The starting design was an 83-residue minibinder modelled against the alpha subunit of protocatechuate 3,4-dioxygenase from Spongiactinospora. All structures and binding effects described here were computed, and none was measured.

Target: MGALEGGATAATPTPSQTVGPFFGHALPYPEGPWAVPEDHPGAIELRGRVLDGAGVPVPDALLEICQPGIFGRCPTDPDGRYVFRTARPATYISMLVFARGLLKPVWTRVYLNDDDPFLATLDEPRRATLVARPEDGFYHFDVRLQGEGETVFLAV

Starting design: GSSSEELSKEELVKKVVEIVRRGQRVLGLRLGKLPENAPASAIIERDGDKAELDIYIPKDGDIKKRRRVVPLSELKEFLKELV

Structure prediction before any mutation:
Amino acid sequence: MGALEGGATAATPTPSQTVGPFFGHALPYPEGPWAVPEDHPGAIELRGRVLDGAGVPVPDALLEICQPGIFGRCPTDPDGRYVFRTARPATYISMLVFARGLLKPVWTRVYLNDDDPFLATLDEPRRATLVARPEDGFYHFDVRLQGEGETVFLAV
Amino acid sequence: GSSSEELSKEELVKKVVEIVRRGQRVLGLRLGKLPENAPASAIIERDGDKAELDIYIPKDGDIKKRRRVVPLSELKEFLKELV
């Protein structure tokens, strides 16, 4: 099985991490979540939460998404929620998540369906963590940093 | 007028350097400008008299990581080129 496209492999599950007192600060900007204009043909909204290993929302996370020529950045709100408006991906949306509880950011992919060759290399529970759920007017994608249902993260 | 609402590029760099010099960690600093330069984010952390930077760069729809180590005395000028 060649990894010609993307060129990525699944990383091992995120280990339990403890980060001592530190504070850096992400620099979100007001237009960050809006990676494409509101009238962009075929634009989608992507929404969800960042959750820790206990299923608790992470209010001090920063998410970044990218696709060719497209970039978005959104901090989580007090309930761990994020939102993006972006282009429908040809394959997937790359997502990078920074959080105070992580020593390094984690990288994942958001797929809108499950027919990609990379997904076929994962067993069903892990594959499912990478596929966004369609809702009325948006796609739902939670990032679970650790524990039951931990999102598959890729090696950077 | 007052500039209480937004930090200039220079004020931002000064603040980041101050945070790093105190041994605190900076997360998610935006580097570069859209759309010509892919925006990048960094984790910056002090190690002795040096700053260690992991820089995460969007490229071709994926993420690339570059690691840099610069003396703390040079961090300000280094960041000016990136912010």
């Amino acid at each position: 099985m060649g990894a010609l496209e993307g060129g990525a492999t699944a990383a091992t599950p995120t280990p339990s991490q403890t980060v001592g007192p530190f504070f850096g600060h992400a620099l979100p900007y007001p237009e960050g979540p809006w990676a494409v204009p509101e009238d962009h043909p075929g634009a989608i909204e992507l929404r969800g939460r960042v959750l820790d290993g206990a299923g608790v929302p992470v209010p001090d996370a920063l998410l970044e998404i990218c696709q060719p020529g497209i970039f978005g950045r959104c901090p989580t709100d007090p309930d761990g929620r994020y939102v993006f408006r972006t282009a429908r991906p040809a394959t997937y949306i790359s997502m990078l998540v920074f959080a105070r509880g992580l020593l390094k950011p984690v990288w994942t992919r958001v797929y809108l369906n499950d027919d990609d060759p990379f997904l076929a290399t994962l067993d069903e529970p892990r594959r499912a963590t990478l596929v966004a759920r369609p809702e009325d007017g948006f796609y739902h994608f939670d990032v679970r940093l650790q524990g039951e249902g931990e999102t598959v993260f890729l090696a950077v | 007028g007052s500039s209480s609402e937004e930090l200039s590029k220079e004020e931002l760099v000064k603040k980041v350097v101050e945070i790093v010099r105190r041994g605190q960690r900076v997360l998610g600093l935006r580097l570069g400008k859209l759309p010509e330069n892919a925006p990048a984010s960094a984790i910056i952390e002090r190690d002795g008299d040096k700053a260690e930077l992991d820089i995460y760069i969007p490229k071709d729809g994926d993420i690339k990581k570059r690691r840099r180590v610069v003396p703390l005395s040079e961090l300000k000028e280094f960041l000016k080129e990136l912010v």

The binder lay with its strands against strands and loops of the target. Its I43, Y56 and I63 covered a hydrophobic patch formed by target C66, L96, F98, P105 and V156, while its L34 and P58 met target F71. Hydrogen bonds ran from binder S41 to target E64 and R73, from binder D62 to target Y92 and S94, and from binder R25 to the target backbone at L102 and L103. This was the first working design. Each mutant was made from the working design of the time and compared with it.

## Mutant 1: S41R

S41R was predicted to be damaging. The serine, on strand 2, had hydrogen-bonded to target E64 and R73. Arginine formed a salt bridge with E64 and reached target L27 and F98, but placed its positive charge near R73, and the pose shifted. Repulsion and bulk probably outweighed the new ion pair.

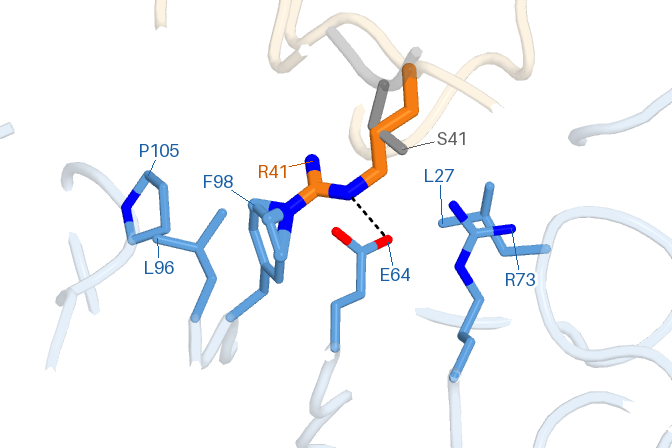
S41R near target E64, R73 and F98, with the old binder laid onto the new pose, the old side chain gray, the new one orange and target residues blue. Throughout, dashed lines are the polar contacts of just the one model drawn; the text goes by what most predictions agree on, which may be fewer bonds.

## Mutant 2: Y56H

Y56H brought a large predicted loss. On strand 3, tyrosine had spanned target L96, F98, P105 and V156. Histidine kept only L96 and P105, and the binder moved. Its smaller, more polar ring seemed a poor cover for this hydrophobic surface.

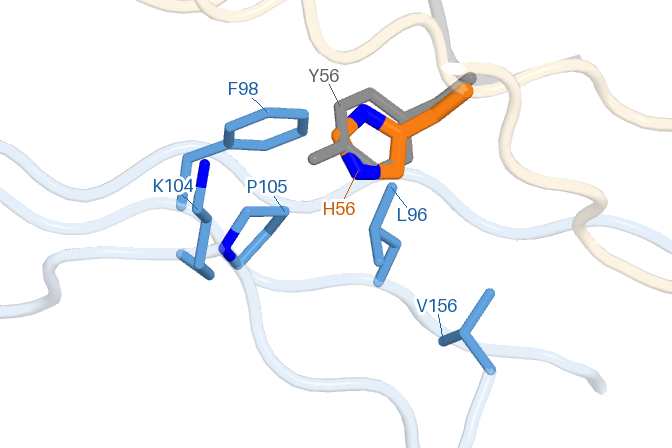
Y56H beside target L96, F98, P105 and V156.

## Mutant 3: D60L

With D60L, predicted affinity probably decreased. Both side chains at this loop position only grazed target P68, and binder D62 gained a salt bridge to target R109. These contacts did not explain a loss.

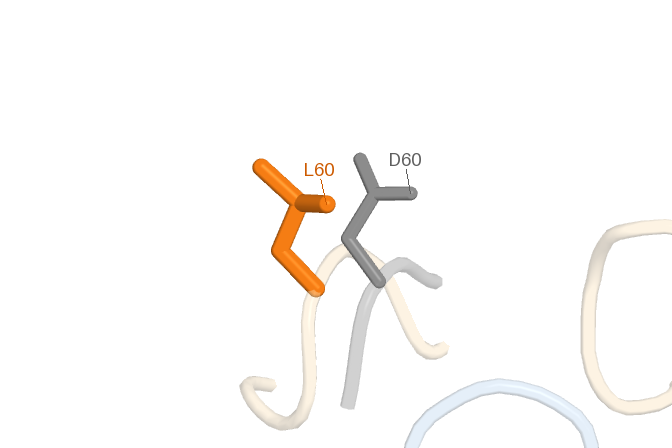
D60L, with no target residue near enough to be drawn.

## Mutant 4: P58H

The P58H mutant was predicted to bind more tightly. Proline, on strand 3, had rested against target F71. Histidine kept that contact, extended to C66 and L96, and hydrogen-bonded to E64. A ring that can both pack and hydrogen-bond appeared to suit this meeting of hydrophobic and acidic residues. The pose also shifted, bringing binder L12 and K15 onto target F22. This mutant became the working design.

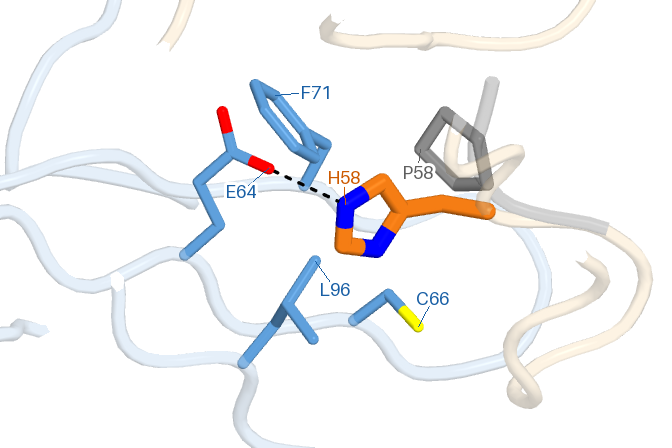
P58H among target E64, C66, F71 and L96.

## Mutant 5: E45Y

E45Y was predicted to be tolerated, without benefit. Neither residue at this strand 2 position held a steady contact with the target. The binder shifted and traded contacts along the target's P21–F23 loop, and the mutation was not kept.

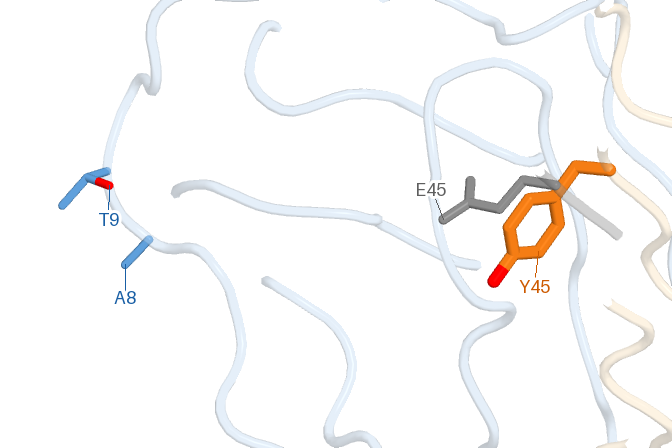
E45Y near target A8 and T9.

## Mutant 6: L27S

Predicted affinity increased with L27S. The binder's leucine, on strand 1, had lain against target V19 and F23, whereas serine touched F22. In the altered pose, binder L12 and K15 moved from F22 to F23, and L12 also reached target L27. The smaller side chain may have let helix 1 settle better against this loop. The working design now carried P58H and L27S.

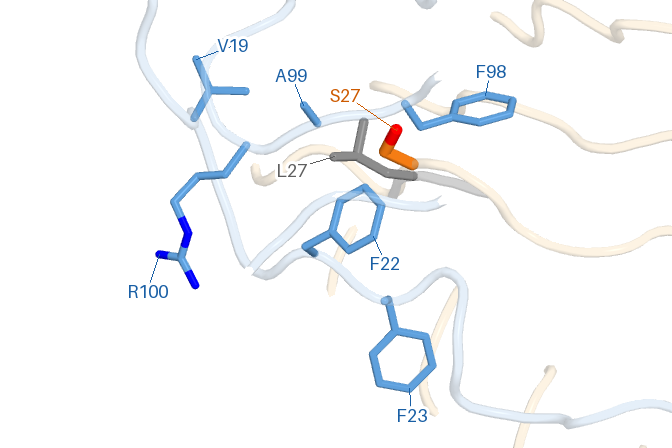
L27S beside target V19, F22 and F23.

## Mutant 7: L53I

L53I left predicted affinity essentially unchanged. Neither isomer engaged the target steadily from this strand 3 position. Some helix 1 contacts with target F23 and L27 lapsed at no evident cost, and the leucine was retained.

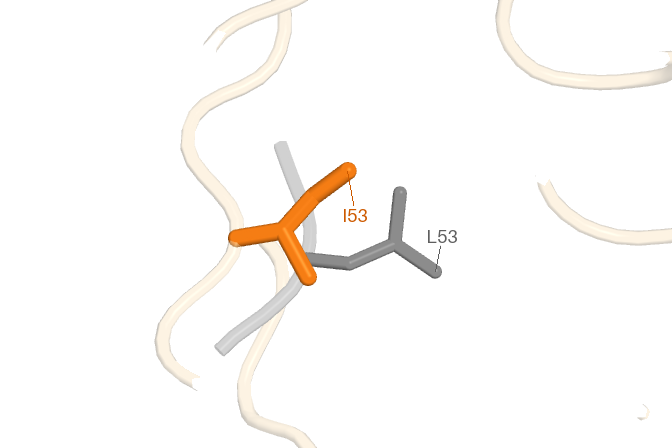
L53I, with no target residue within drawing range.

## Mutant 8: R30L

R30L gave neither a predicted gain nor a loss. Arginine, on strand 1, had lain against target Y29 and R73. Leucine kept both and added F71, but the pose changed and helix 1 contacts fell away. The effects may have cancelled, so the working design stood.

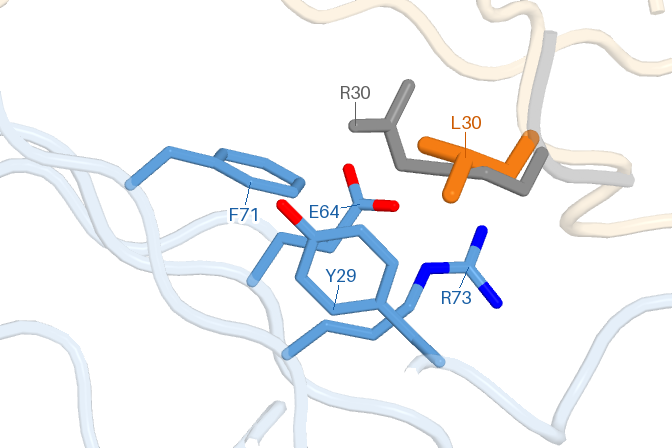
R30L beside target Y29, F71 and R73.

## Mutant 9: G28S

For G28S, predicted affinity decreased sharply. The glycine backbone in strand 1 had hydrogen-bonded to target R73. Serine lost that bond and only brushed L62 and R73, while binder L12, K15 and V16 left target F23. The close backbone approach probably left no room for a side chain.

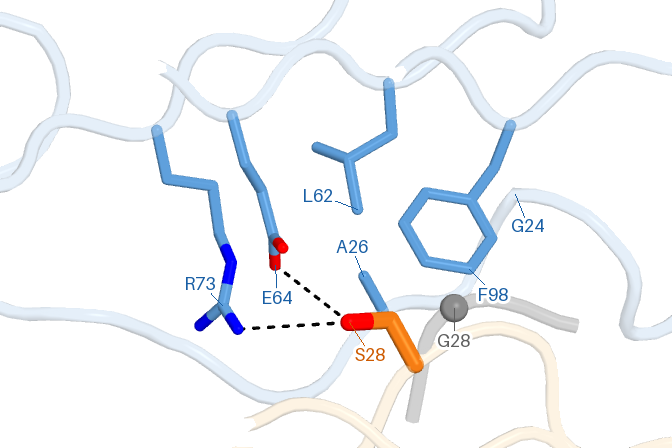
G28S near target L62, E64 and R73.

## Mutant 10: K15L

K15L was predicted to be neutral and was set aside. Lysine had leaned from helix 1 onto target F23, and leucine made no lasting contact. That interaction therefore seemed dispensable.

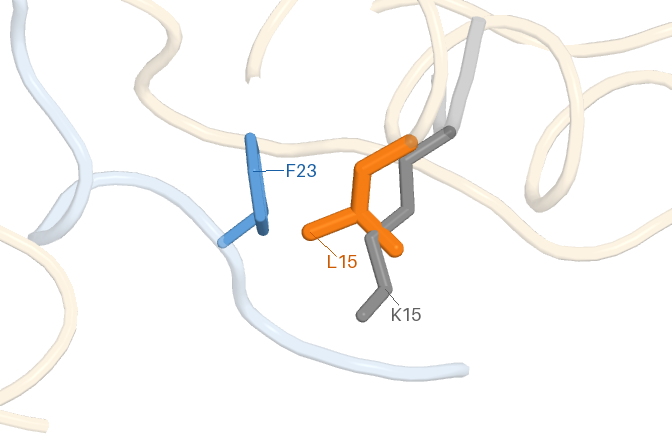
K15L near target F23.

## Mutant 11: K14E

The charge reversal K14E was predicted to be tolerated. Neither side chain at this helix 1 position contacted the target consistently, which probably made its charge unimportant. Binder L12 lost touch with target F23, and the mutation was not adopted.

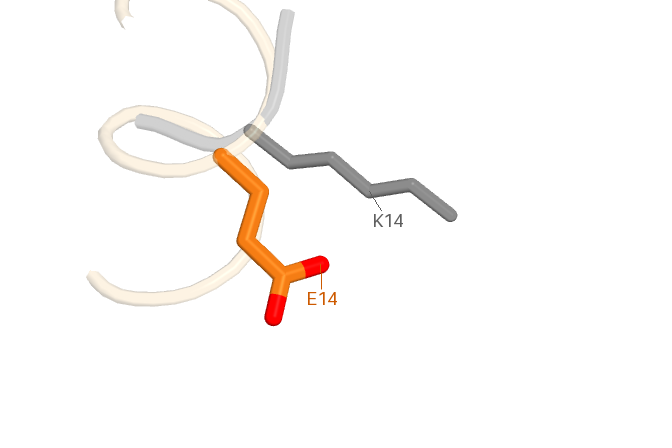
K14E, with no target residue close enough to appear.

## Mutant 12: L7A

The L7A mutant was predicted to bind about as tightly as the working design, which stayed in place. Neither side chain in this loop had a steady target partner. The pose shifted, exchanging helix 1 contacts on target F23 for contacts of binder I19 and V26 with F22.

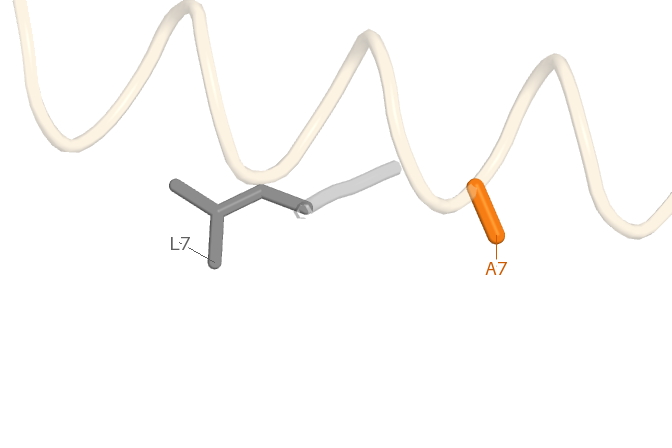
L7A, with the old binder laid onto the new pose and no target residue near enough to show.

## Mutant 13: Y56W

The Y56W mutant was predicted to bind more weakly. Tryptophan kept all of tyrosine's partners and added target K104, but binder K65 lost its contact with target V156. Taken with the histidine result, this suggested a site fitted to tyrosine's size and shape, where extra bulk could disturb neighbours.

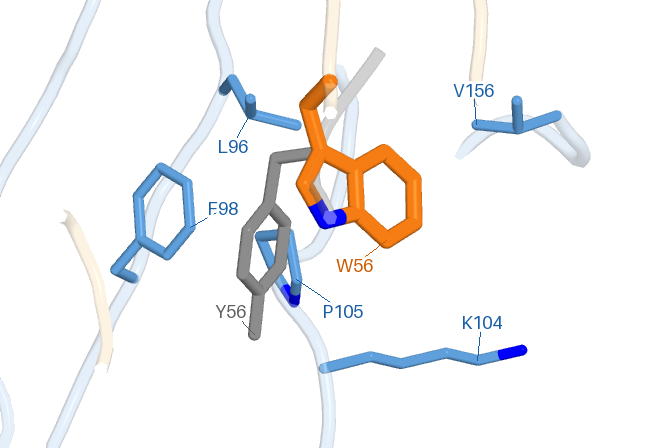
Y56W against target L96, F98, K104, P105 and V156.

## Mutant 14: S41Q

S41Q was predicted to be severely damaging. Glutamine preserved serine's hydrogen bond to target E64 and its contact with F98, but lost the bond to R73. Since neutral glutamine and charged arginine both fared poorly, charge alone could not account for the preference. A short side chain linking E64 and R73 was the likelier requirement.

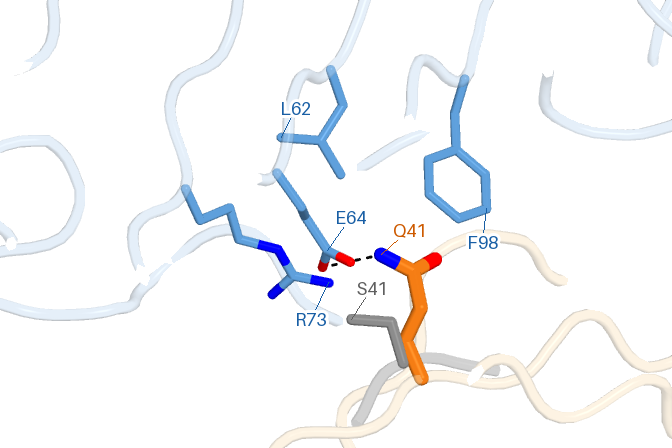
S41Q beside target E64, R73 and F98.

## Mutant 15: S27V

A predicted loss followed S27V. Valine gave up serine's contact with target F22 for V19 and F98, while binder L12 lost target L27 and binder K15 lost F23. Both leucine and valine had now proved less favorable than serine, suggesting that this position needed a small or polar side chain.

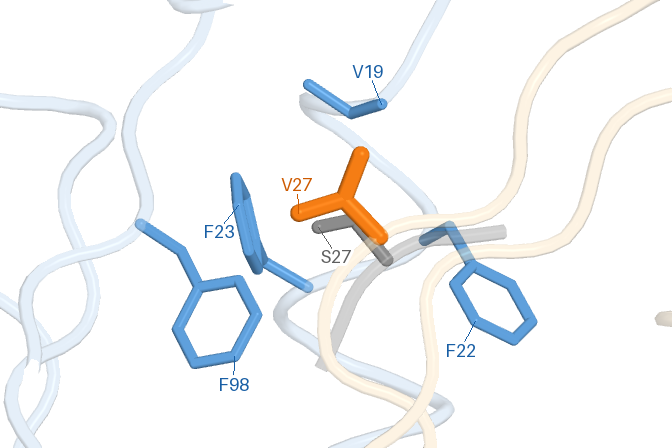
S27V among target V19, F22, F23 and F98.

## Mutant 16: P39V

Predicted affinity decreased markedly with P39V. Both residues touched target F71, so the local contact did not explain the result. The pose shifted, however, and binder L12, K15 and V16 left target F23. Proline's rigid ring may have held the loop before strand 2 in a favorable shape.

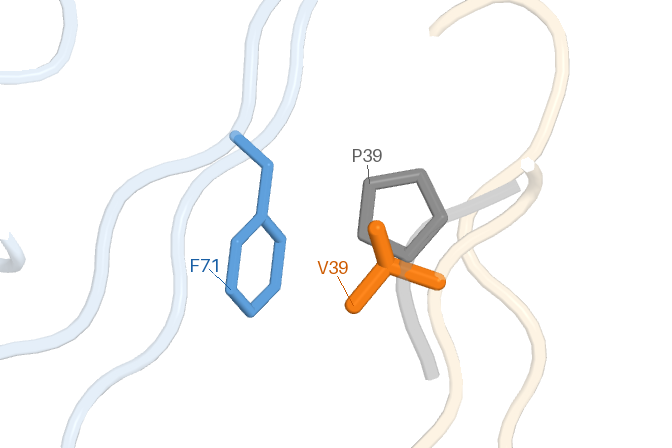
P39V beside target F71.

## Mutant 17: L7Q

L7Q made no appreciable difference to predicted affinity and was not carried forward. Glutamine, like leucine and alanine in this loop, formed no stable target contact. Binder K15 and I19 lost their contacts with target F23 without apparent penalty.

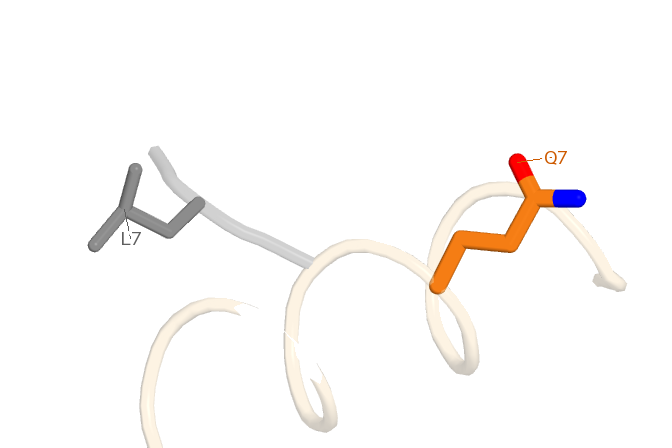
L7Q, with the old binder laid onto the new pose and no target residue close enough to draw.

## The resulting design

The best design combined P58H and L27S. It showed a large predicted gain over the start, and its interface was modelled with confidence.

Final design: GSSSEELSKEELVKKVVEIVRRGQRVSGLRLGKLPENAPASAIIERDGDKAELDIYIHKDGDIKKRRRVVPLSELKEFLKELV

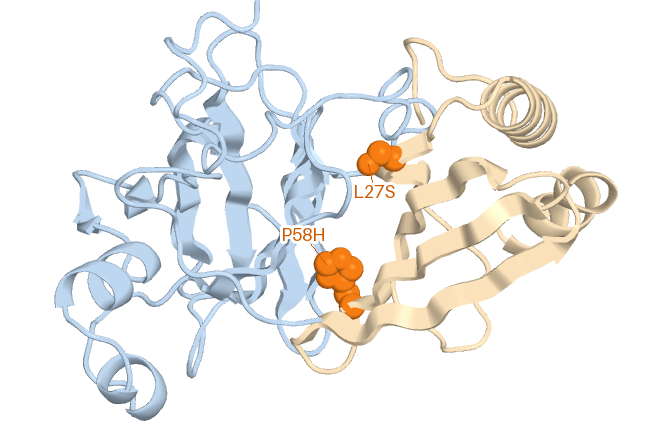
The whole final complex, with the target pale blue, the binder pale orange and the side chains that differ from the start as orange spheres.

The predictions favored a close fit around target E64 and R73. That meant glycine at binder position 28 for a backbone hydrogen bond to R73, serine at 41 to link the charged pair, and histidine at 58 to bond with E64 while packing against C66, F71 and L96. They also favored tyrosine at binder position 56 over the hydrophobic patch, serine at 27 beside target F22, and proline at 39. Binder R25, I43, D62 and I63 remained in the interface but were never varied.

The changes to avoid, by these predictions, were a side chain at 28, long residues at 41, a smaller or larger ring at 56, branched hydrophobic residues at 27, and loss of the proline at 39. Leucine at 60 was probably unfavorable too. Binder positions 7, 14, 15, 30, 45 and 53 accepted the substitutions tried, and individual helix contacts with the target's F22–F23 loop often came and went with little predicted effect.